Scientist: A loop glutamate on the dog allergen Can f 1 meets two tyrosines and an arginine of our minibinder.

The target is: MKTLLLTIGFSLIAILQAQDTPALGKDTVAVSGKWYLKAMTADQEVPEKPDSVTPMILKAQKGGNLEAKITMLTNGQCQNITVVLHKTSEPGKYTAYEGQRVVFIQPSPVRDHYILYCEGELHGRQIRMAKLLGRDPEQSQEALEDFREFSRAKGLNQEILELAQSETCSPGGQ

The starting binder is: DREKVIAFAYYIYFQYADVIEKFKSDEELRRFLRSRVERARGITFSEEEVDAIFELLKKYLSELRALRRGQ

Backbone model:
């Protein structure tokens, strides 16, 4: 039994290393580009709703890191958010803000959609958030339903916040 | 209640850390915070509670900067 587990462990490592070189770079490139932030929820009621959001731009960096850029319009003010997601050894798992935040990027079963699942921890307290990304600006009810099920399975708030899309942010708008 | 203060501070920090760490003064952070409190959904904060949120955000930012200096 122990010998079998060790053998399987070695074989899995070899398989992963044989797949790592080009596939890992392809995974980062596959997720890069323009995404619409469709919806979000957290482990508590989200306490604000942006008036609109611009597309999120994910840029692949050397070594497999990602840069995420998005602008949110709230109360007449545009807030430009830039976050560097540092790659980990676990596919789809990233860290941000010196490890205070873990981000899981995973595909939705609905085509052209991804779920960002974020866990932040500070002083022993955790905040968990989920965000639905889509390639198309038009809402997909199938993707929203899948996102609701994901959120329920994670114990997140079922009052999903759907976000209004805008290609640009104009201060004083709305 | 101390729980709603901490929960809001956490949300603001984790959603906007990149934005608020670039502020050059306490006044900018206070203006930002008040703008968000004004639009808070289903939550009202006293002035004392807003001050507590502000102090928590300052603490969280100071800790982030310290972590960066340790690298």
């Amino acid at each position: 039994m122990k010998t079998l587990l060790l053998t399987i462990g070695f074989s899995l490592i070899a398989i992963l290393q044989a797949q790592d070189t080009p596939a890992l770079g392809k995974d980062t490139v596959a997720v890069s580009g323009k995404w619409y932030l469709k919806a979000m929820t957290a482990d508590q009621e989200v306490p604000e709703k942006p008036d609109s959001v611009t597309p999120m731009i994910l840029k692949a960096q050397k070594g497999g890191n990602l840069e995420a850029k998005i602008t949110m319009l709230t109360n007449g003010q545009c807030q430009n958010i830039t976050v560097v997601l540092h790659k980990t050894s676990e596919p789809g798992k990233y860290t941000a803000y010196e490890g205070q935040r873990v981000v899981f990027i995973q595909p939705s079963p609905v085509r052209d959609h991804y779920i960002l699942y974020c866990e932040g921890e500070l002083h022993g307290r955790q905040i968990r958030m989920a965000k639905l990304l889509g390639r198309d600006p038009e809402q997909s009810q199938e993707a929203l339903e899948d996102f609701r099920e994901f959120s329920r399975a994670k114990g997140l708030n079922q009052e999903i916040l759907e976000l209004a899309q805008s290609e640009t942010c104009s201060p004083g708008g709305q | 209640d101390r729980e709603k203060v901490i929960a809001f501070a956490y949300y603001i920090y984790f959603q906007y850390a990149d934005v608020i760490e670039k502020f050059k003064s306490d006044e900018e952070l206070r203006r930002f915070l008040r703008s968000r409190v004004e639009r808070a959904r289903g939550i009202t904060f006293s002035e004392e509670e807003v001050d507590a949120i502000f102090e928590l955000l300052k603490k969280y930012l100071s800790e982030l900067r310290a972590l960066r200096r340790g690298q």

What does the binder mutation K22Q do?

Colleague: All structures and binding effects here are computed, not measured. Lys22 has no stable partner. The design is predicted to bind better and becomes the baseline. Gln22 hydrogen-bonds to the target's Asn80 backbone, probably anchoring the first helix.

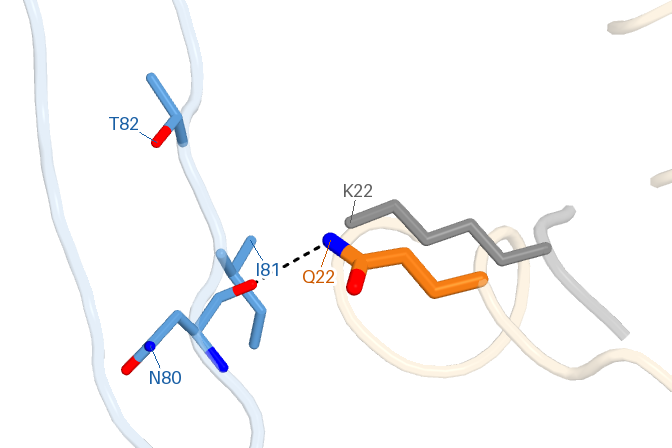
K22Q beside target Asn80, with the old side chain gray, the new orange and target residues blue. In every panel, a dashed line is a polar contact in that particular model; the text follows the consensus of the predictions, so the two can differ.

Scientist: And F8S with R36N?

Colleague: Phe8 rests on target Pro47 and Glu48, while Arg36 forms salt bridges with target Glu48 and Asp51. The pair is inferior by the score. Ser8 keeps Pro47, but neutral Asn36 loses both bridges, a plausible cost.

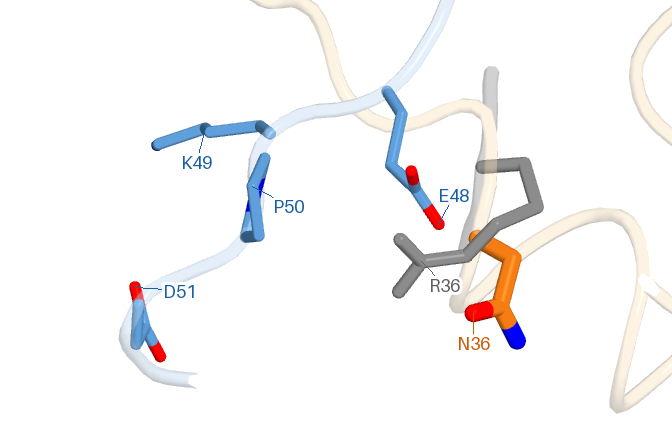
R36N near target Glu48 and Asp51.

Scientist: What about A7L?

Colleague: Ala7 grazes target Arg125. The prediction hardly moves, so alanine stays. Leucine only brushes target Gln44 and Arg125, apparently burying little.

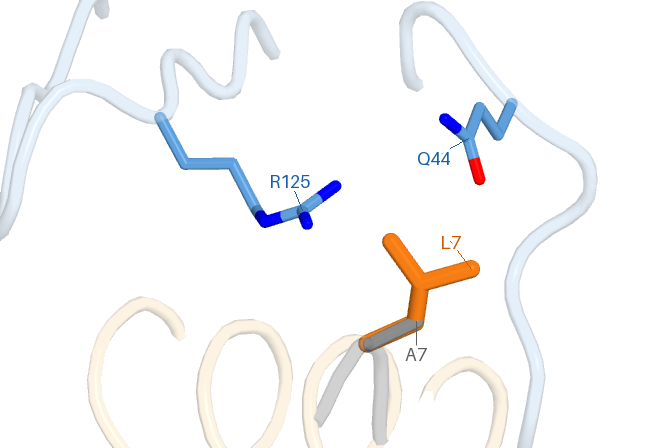
A7L near target Gln44 and Arg125.

Scientist: Y11D with E28I?

Colleague: Tyr11 lies against target Val46, Pro47, Ile127 and Met129 and hydrogen-bonds to Glu48. Glu28's backbone bonds to target Asn75. This design is predicted to bind far worse. Asp11 retains only Pro47, probably leaving a hydrophobic patch uncovered and putting like charge near Glu48.

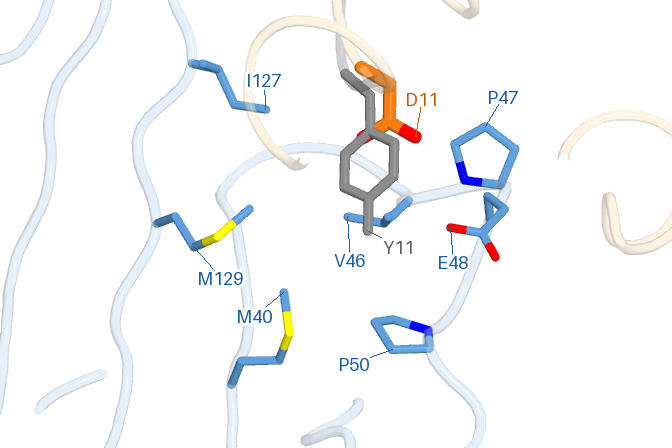
Y11D among target Val46, Pro47, Glu48 and Met129.

Scientist: And E28I alone?

Colleague: It changes the same Asn75 partner, and comes out about level, so Glu28 stays. Isoleucine just skims Asn75. That bond seems dispensable, which points to Y11D for the previous loss.

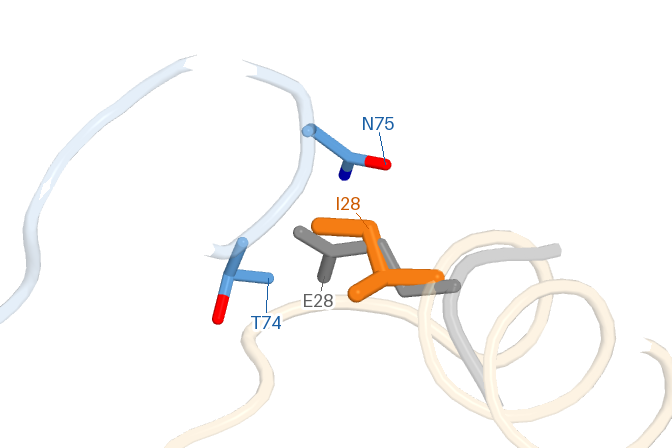
E28I beside target Thr74 and Asn75.

Scientist: R39K?

Colleague: Arg39 pairs with target Asp51 but sits near the target's positive Lys49. Predicted binding is similar, and arginine stays. Lysine keeps only a backbone bond to Lys49, so lost attraction and relieved repulsion may cancel.

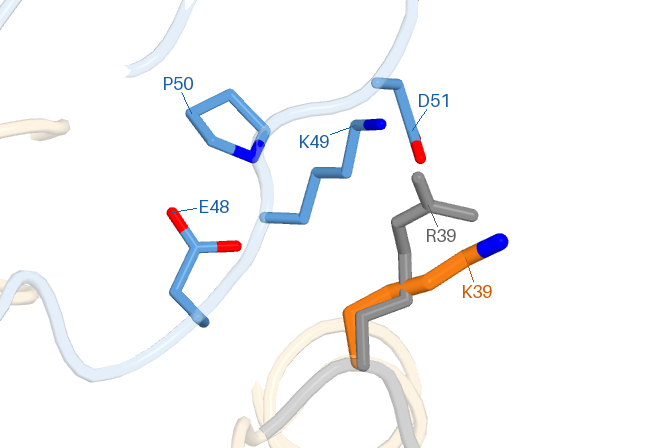
R39K near target Lys49 and Asp51.

Scientist: How about Y11W with Y16K?

Colleague: Both tyrosines hydrogen-bond to target Glu48, and Tyr16 also touches target Met72. The design is far inferior by the score. Trp11 keeps the hydrophobic contacts and Lys16 reaches target Gln79, but neither bonds to Glu48. That suggests the hydroxyls matter, though neither mutation is isolated.

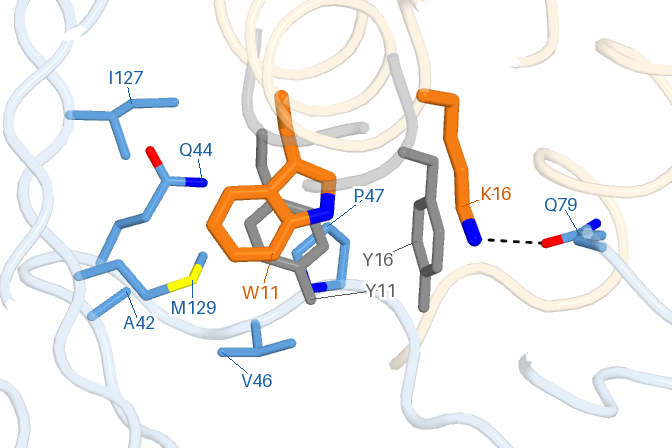
Y11W and Y16K with target Pro47, Gln79 and Met129.

Scientist: E3A with L64F?

Colleague: Glu3 forms a salt bridge with target Arg125, and Leu64 lightly contacts target Tyr97, Glu98 and Gln100. Together the mutations are predicted to make binding far worse. Phe64 settles against Tyr97 and Glu98, but the bridge disappears, as does the bond from binder Gln15 to target Lys131. Lost charge or a shift caused by the ring could be responsible.

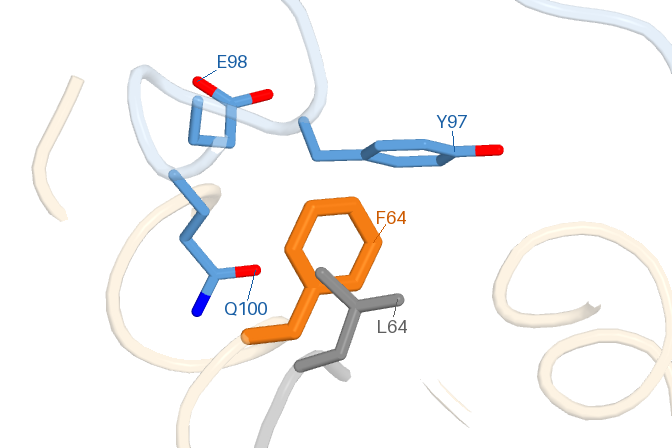
L64F beside target Tyr97, Glu98 and Gln100.

Scientist: F14Y with R31T?

Colleague: Phe14 sits on the target's strands, including Arg101, Cys118, Ile127 and Met129, while Arg31 touches target Asn75. It is roughly a tie, so the baseline stands. Thr31 keeps Asn75, and Tyr14 bonds to the Cys118 backbone, perhaps offset by binder Tyr11 losing some packing.

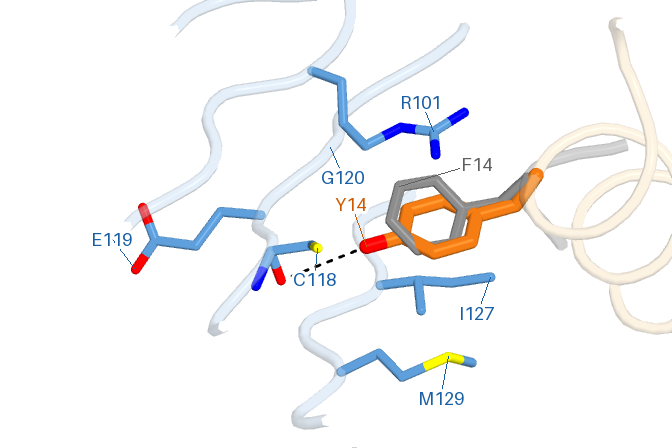
F14Y among target Arg101, Cys118 and Ile127.

Scientist: F32R with Y60A?

Colleague: Phe32 leans on target Thr74, and Tyr60 on target Leu122 and His123. This design is far inferior by the score. It cannot be placed reliably on the target, so there are no new contacts to explain why.

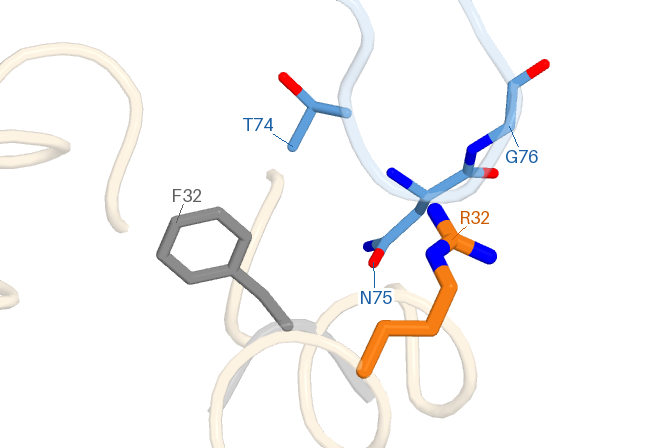
F32R overlaid on the earlier design's pose, near target Thr74 and Asn75.

Scientist: I6E with V19A?

Colleague: Ile6 rests against target Arg125, and Val19 against target Met72, Thr74 and Ile81. The design is superior by the score, and both mutations carry forward. Glu6 forms a salt bridge with Arg125, probably a better match for that charge. Ala19 keeps Ile81 and bonds through its backbone to target Gln79.

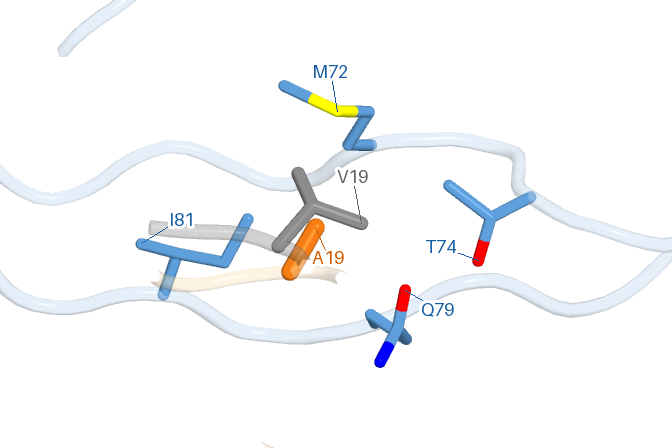
V19A near target Met72, Gln79 and Ile81.

Scientist: What does reversing one, A19V, do?

Colleague: Ala19 has those Gln79 and Ile81 contacts. The prediction is essentially unchanged, so alanine stays. Valine regains Met72 and Thr74 without benefit, which suggests I6E supplies the preceding gain.

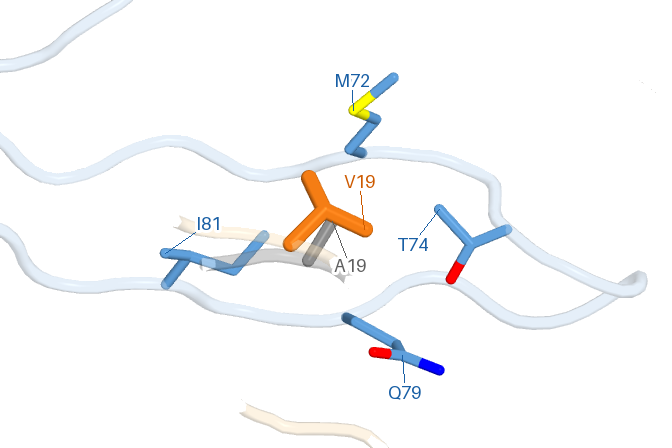
A19V near target Met72, Thr74 and Ile81.

Scientist: F8P with R39E?

Colleague: Phe8 covers target Pro47 and Glu48, and Arg39 pairs with target Asp51. This one is predicted to bind worse. Pro8 has no lasting contact and may distort the helix. Glu39 bonds only through its backbone to target Lys49, and its charge probably suits Asp51 poorly.

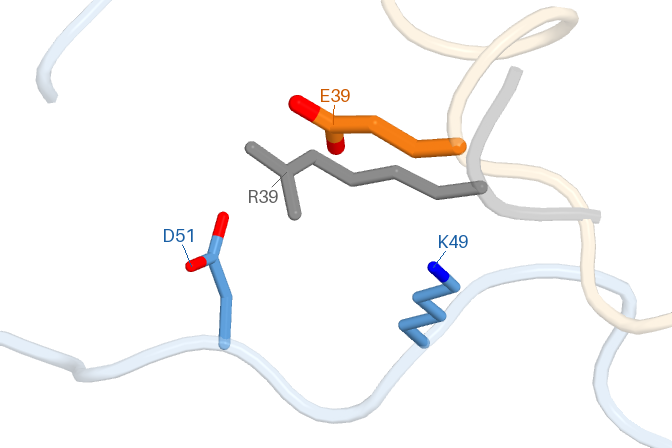
R39E near target Lys49 and Asp51.

Scientist: F14D with A19F?

Colleague: Phe14 contacts target Arg101, Cys118, Ile127 and Met129, and Ala19 meets target Gln79 and Ile81. By the score, the pair is inferior. Asp14 gains a salt bridge with Arg101 but loses Cys118 and Met129. Phe19 adds target Met72, while binder Gln22 loses its bond. Either lost aromatic packing or crowding could explain it.

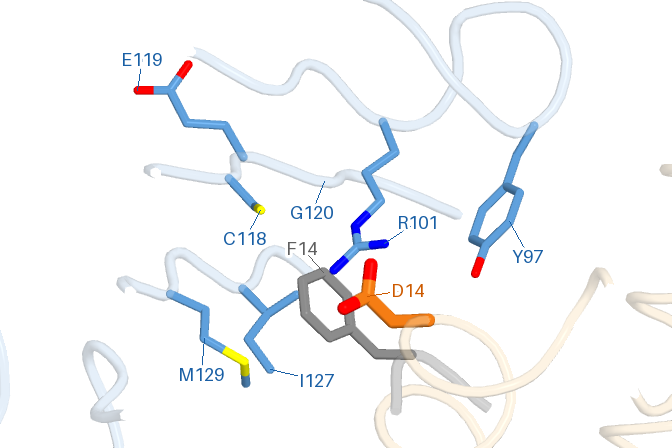
F14D among target Arg101, Cys118 and Met129.

Scientist: E6N with D18G?

Colleague: Glu6 pairs with target Arg125, while Asp18 touches target Ile81 and bonds to Tyr97. The design is predicted to bind better and becomes the baseline. Asn6 gives up the bridge, but Gly18's backbone bonds to target Tyr97 and the Thr82 backbone. Glycine may allow a closer approach, though neither mutation appears alone.

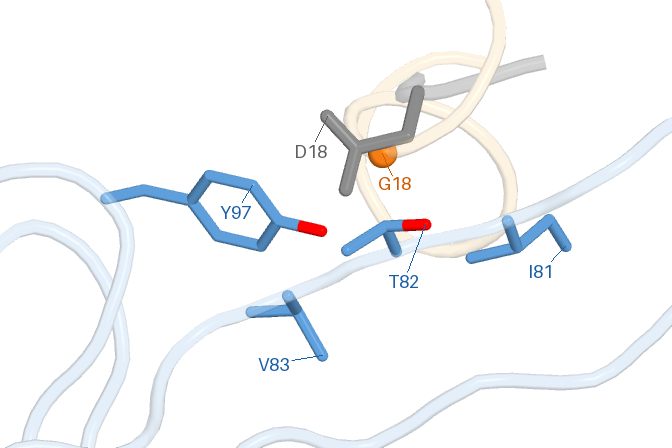
D18G beside target Ile81, Thr82 and Tyr97.

Scientist: Y10D with E38T?

Colleague: Tyr10 bonds to the target backbone at Gly120 and Glu121 and lies against Leu122 and Arg125 through Ile127. Glu38 bonds to target Asn75. The result is inferior by the score. Thr38 loses contact, and Asp10 pairs with Arg125 in place of binder Glu3, probably a poor exchange for the tyrosine's broad fit.

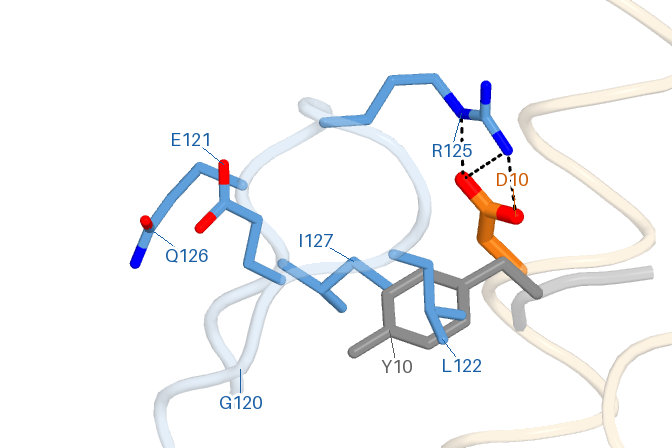
Y10D among target Gly120, Leu122 and Arg125.

Scientist: A7Q with G18T?

Colleague: Ala7 grazes target Arg125, and Gly18 makes those backbone bonds. Predicted binding is worse. Gln7 still only grazes, while Thr18 presses on target Thr82 and Tyr97 and bonds through its side chain instead. Its bulk may hold the backbones apart.

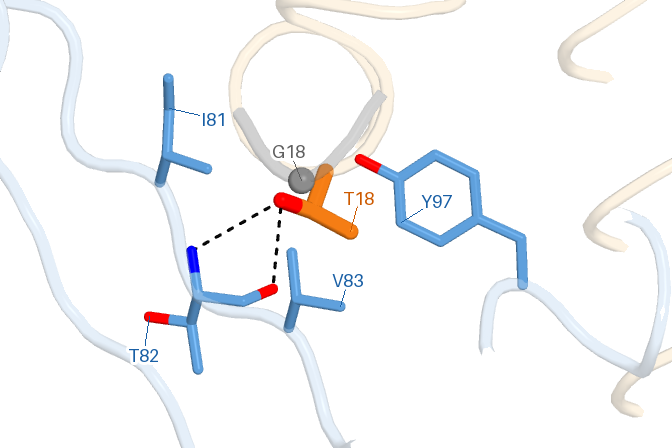
G18T beside target Thr82 and Tyr97.

Scientist: A7Y with E38A?

Colleague: Ala7 has that faint contact, and Glu38 bonds to target Asn75. The design is about even with the baseline and is not kept. Tyr7 reaches target Gln44, Pro47, Ile127 and the Glu45 backbone, while Ala38 loses the bond. The effects may cancel, or both may be small.

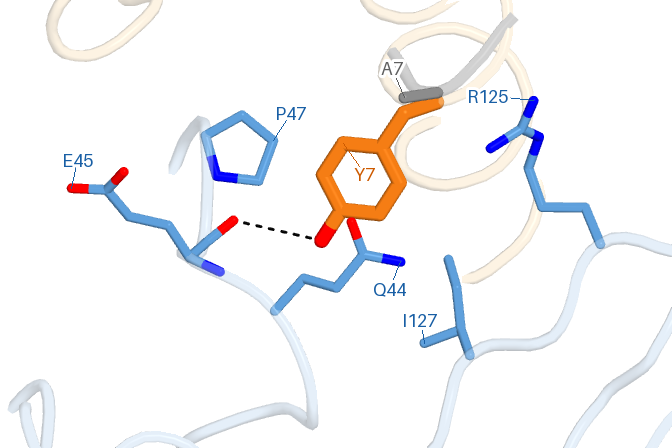
A7Y near target Gln44, Glu45 and Pro47.

Scientist: Which design is best overall?

Colleague: The one carrying I6N, D18G, V19A and K22Q. It is predicted to bind far better than the start, with a confidently modelled interface.

Its sequence is: DREKVNAFAYYIYFQYAGAIEQFKSDEELRRFLRSRVERARGITFSEEEVDAIFELLKKYLSELRALRRGQ

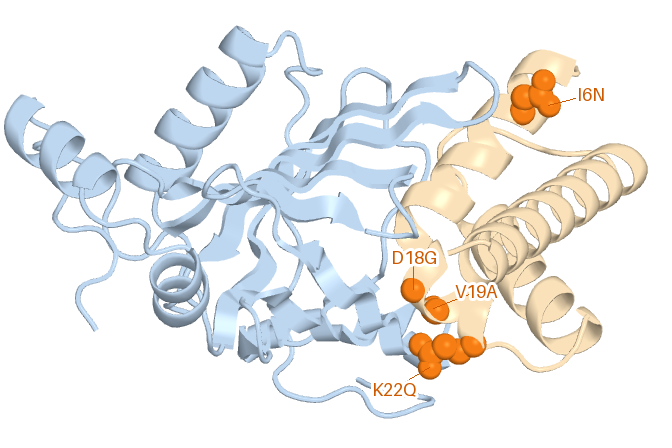
The final complex, with the target pale blue, the binder pale orange and side chains that differ from the start as orange spheres.

Scientist: So what does this target want from a binder?

Colleague: The predictions favor an aromatic face on the first helix: Tyr10 against the target's Gly120 to Ile127 stretch, Tyr11 and Tyr16 bonding to target Glu48, and phenylalanine or tyrosine at 14. They also favor glutamine at 22 and probably glycine at 18, both bonding to a target strand's backbone. Around these, binder Glu3 complements target Arg125, and Arg36 and a basic residue at 39 suit the region of target Glu48 and Asp51. Binder positions 7, 19 and 28 tolerate some variety.

The designs predicted to fare worse put aspartate in place of those aromatics, proline in the first helix or acid at 39, or they remove Glu3, Arg36, or Phe32 and Tyr60 together. Most of those warnings come from paired mutations, so individual blame remains uncertain.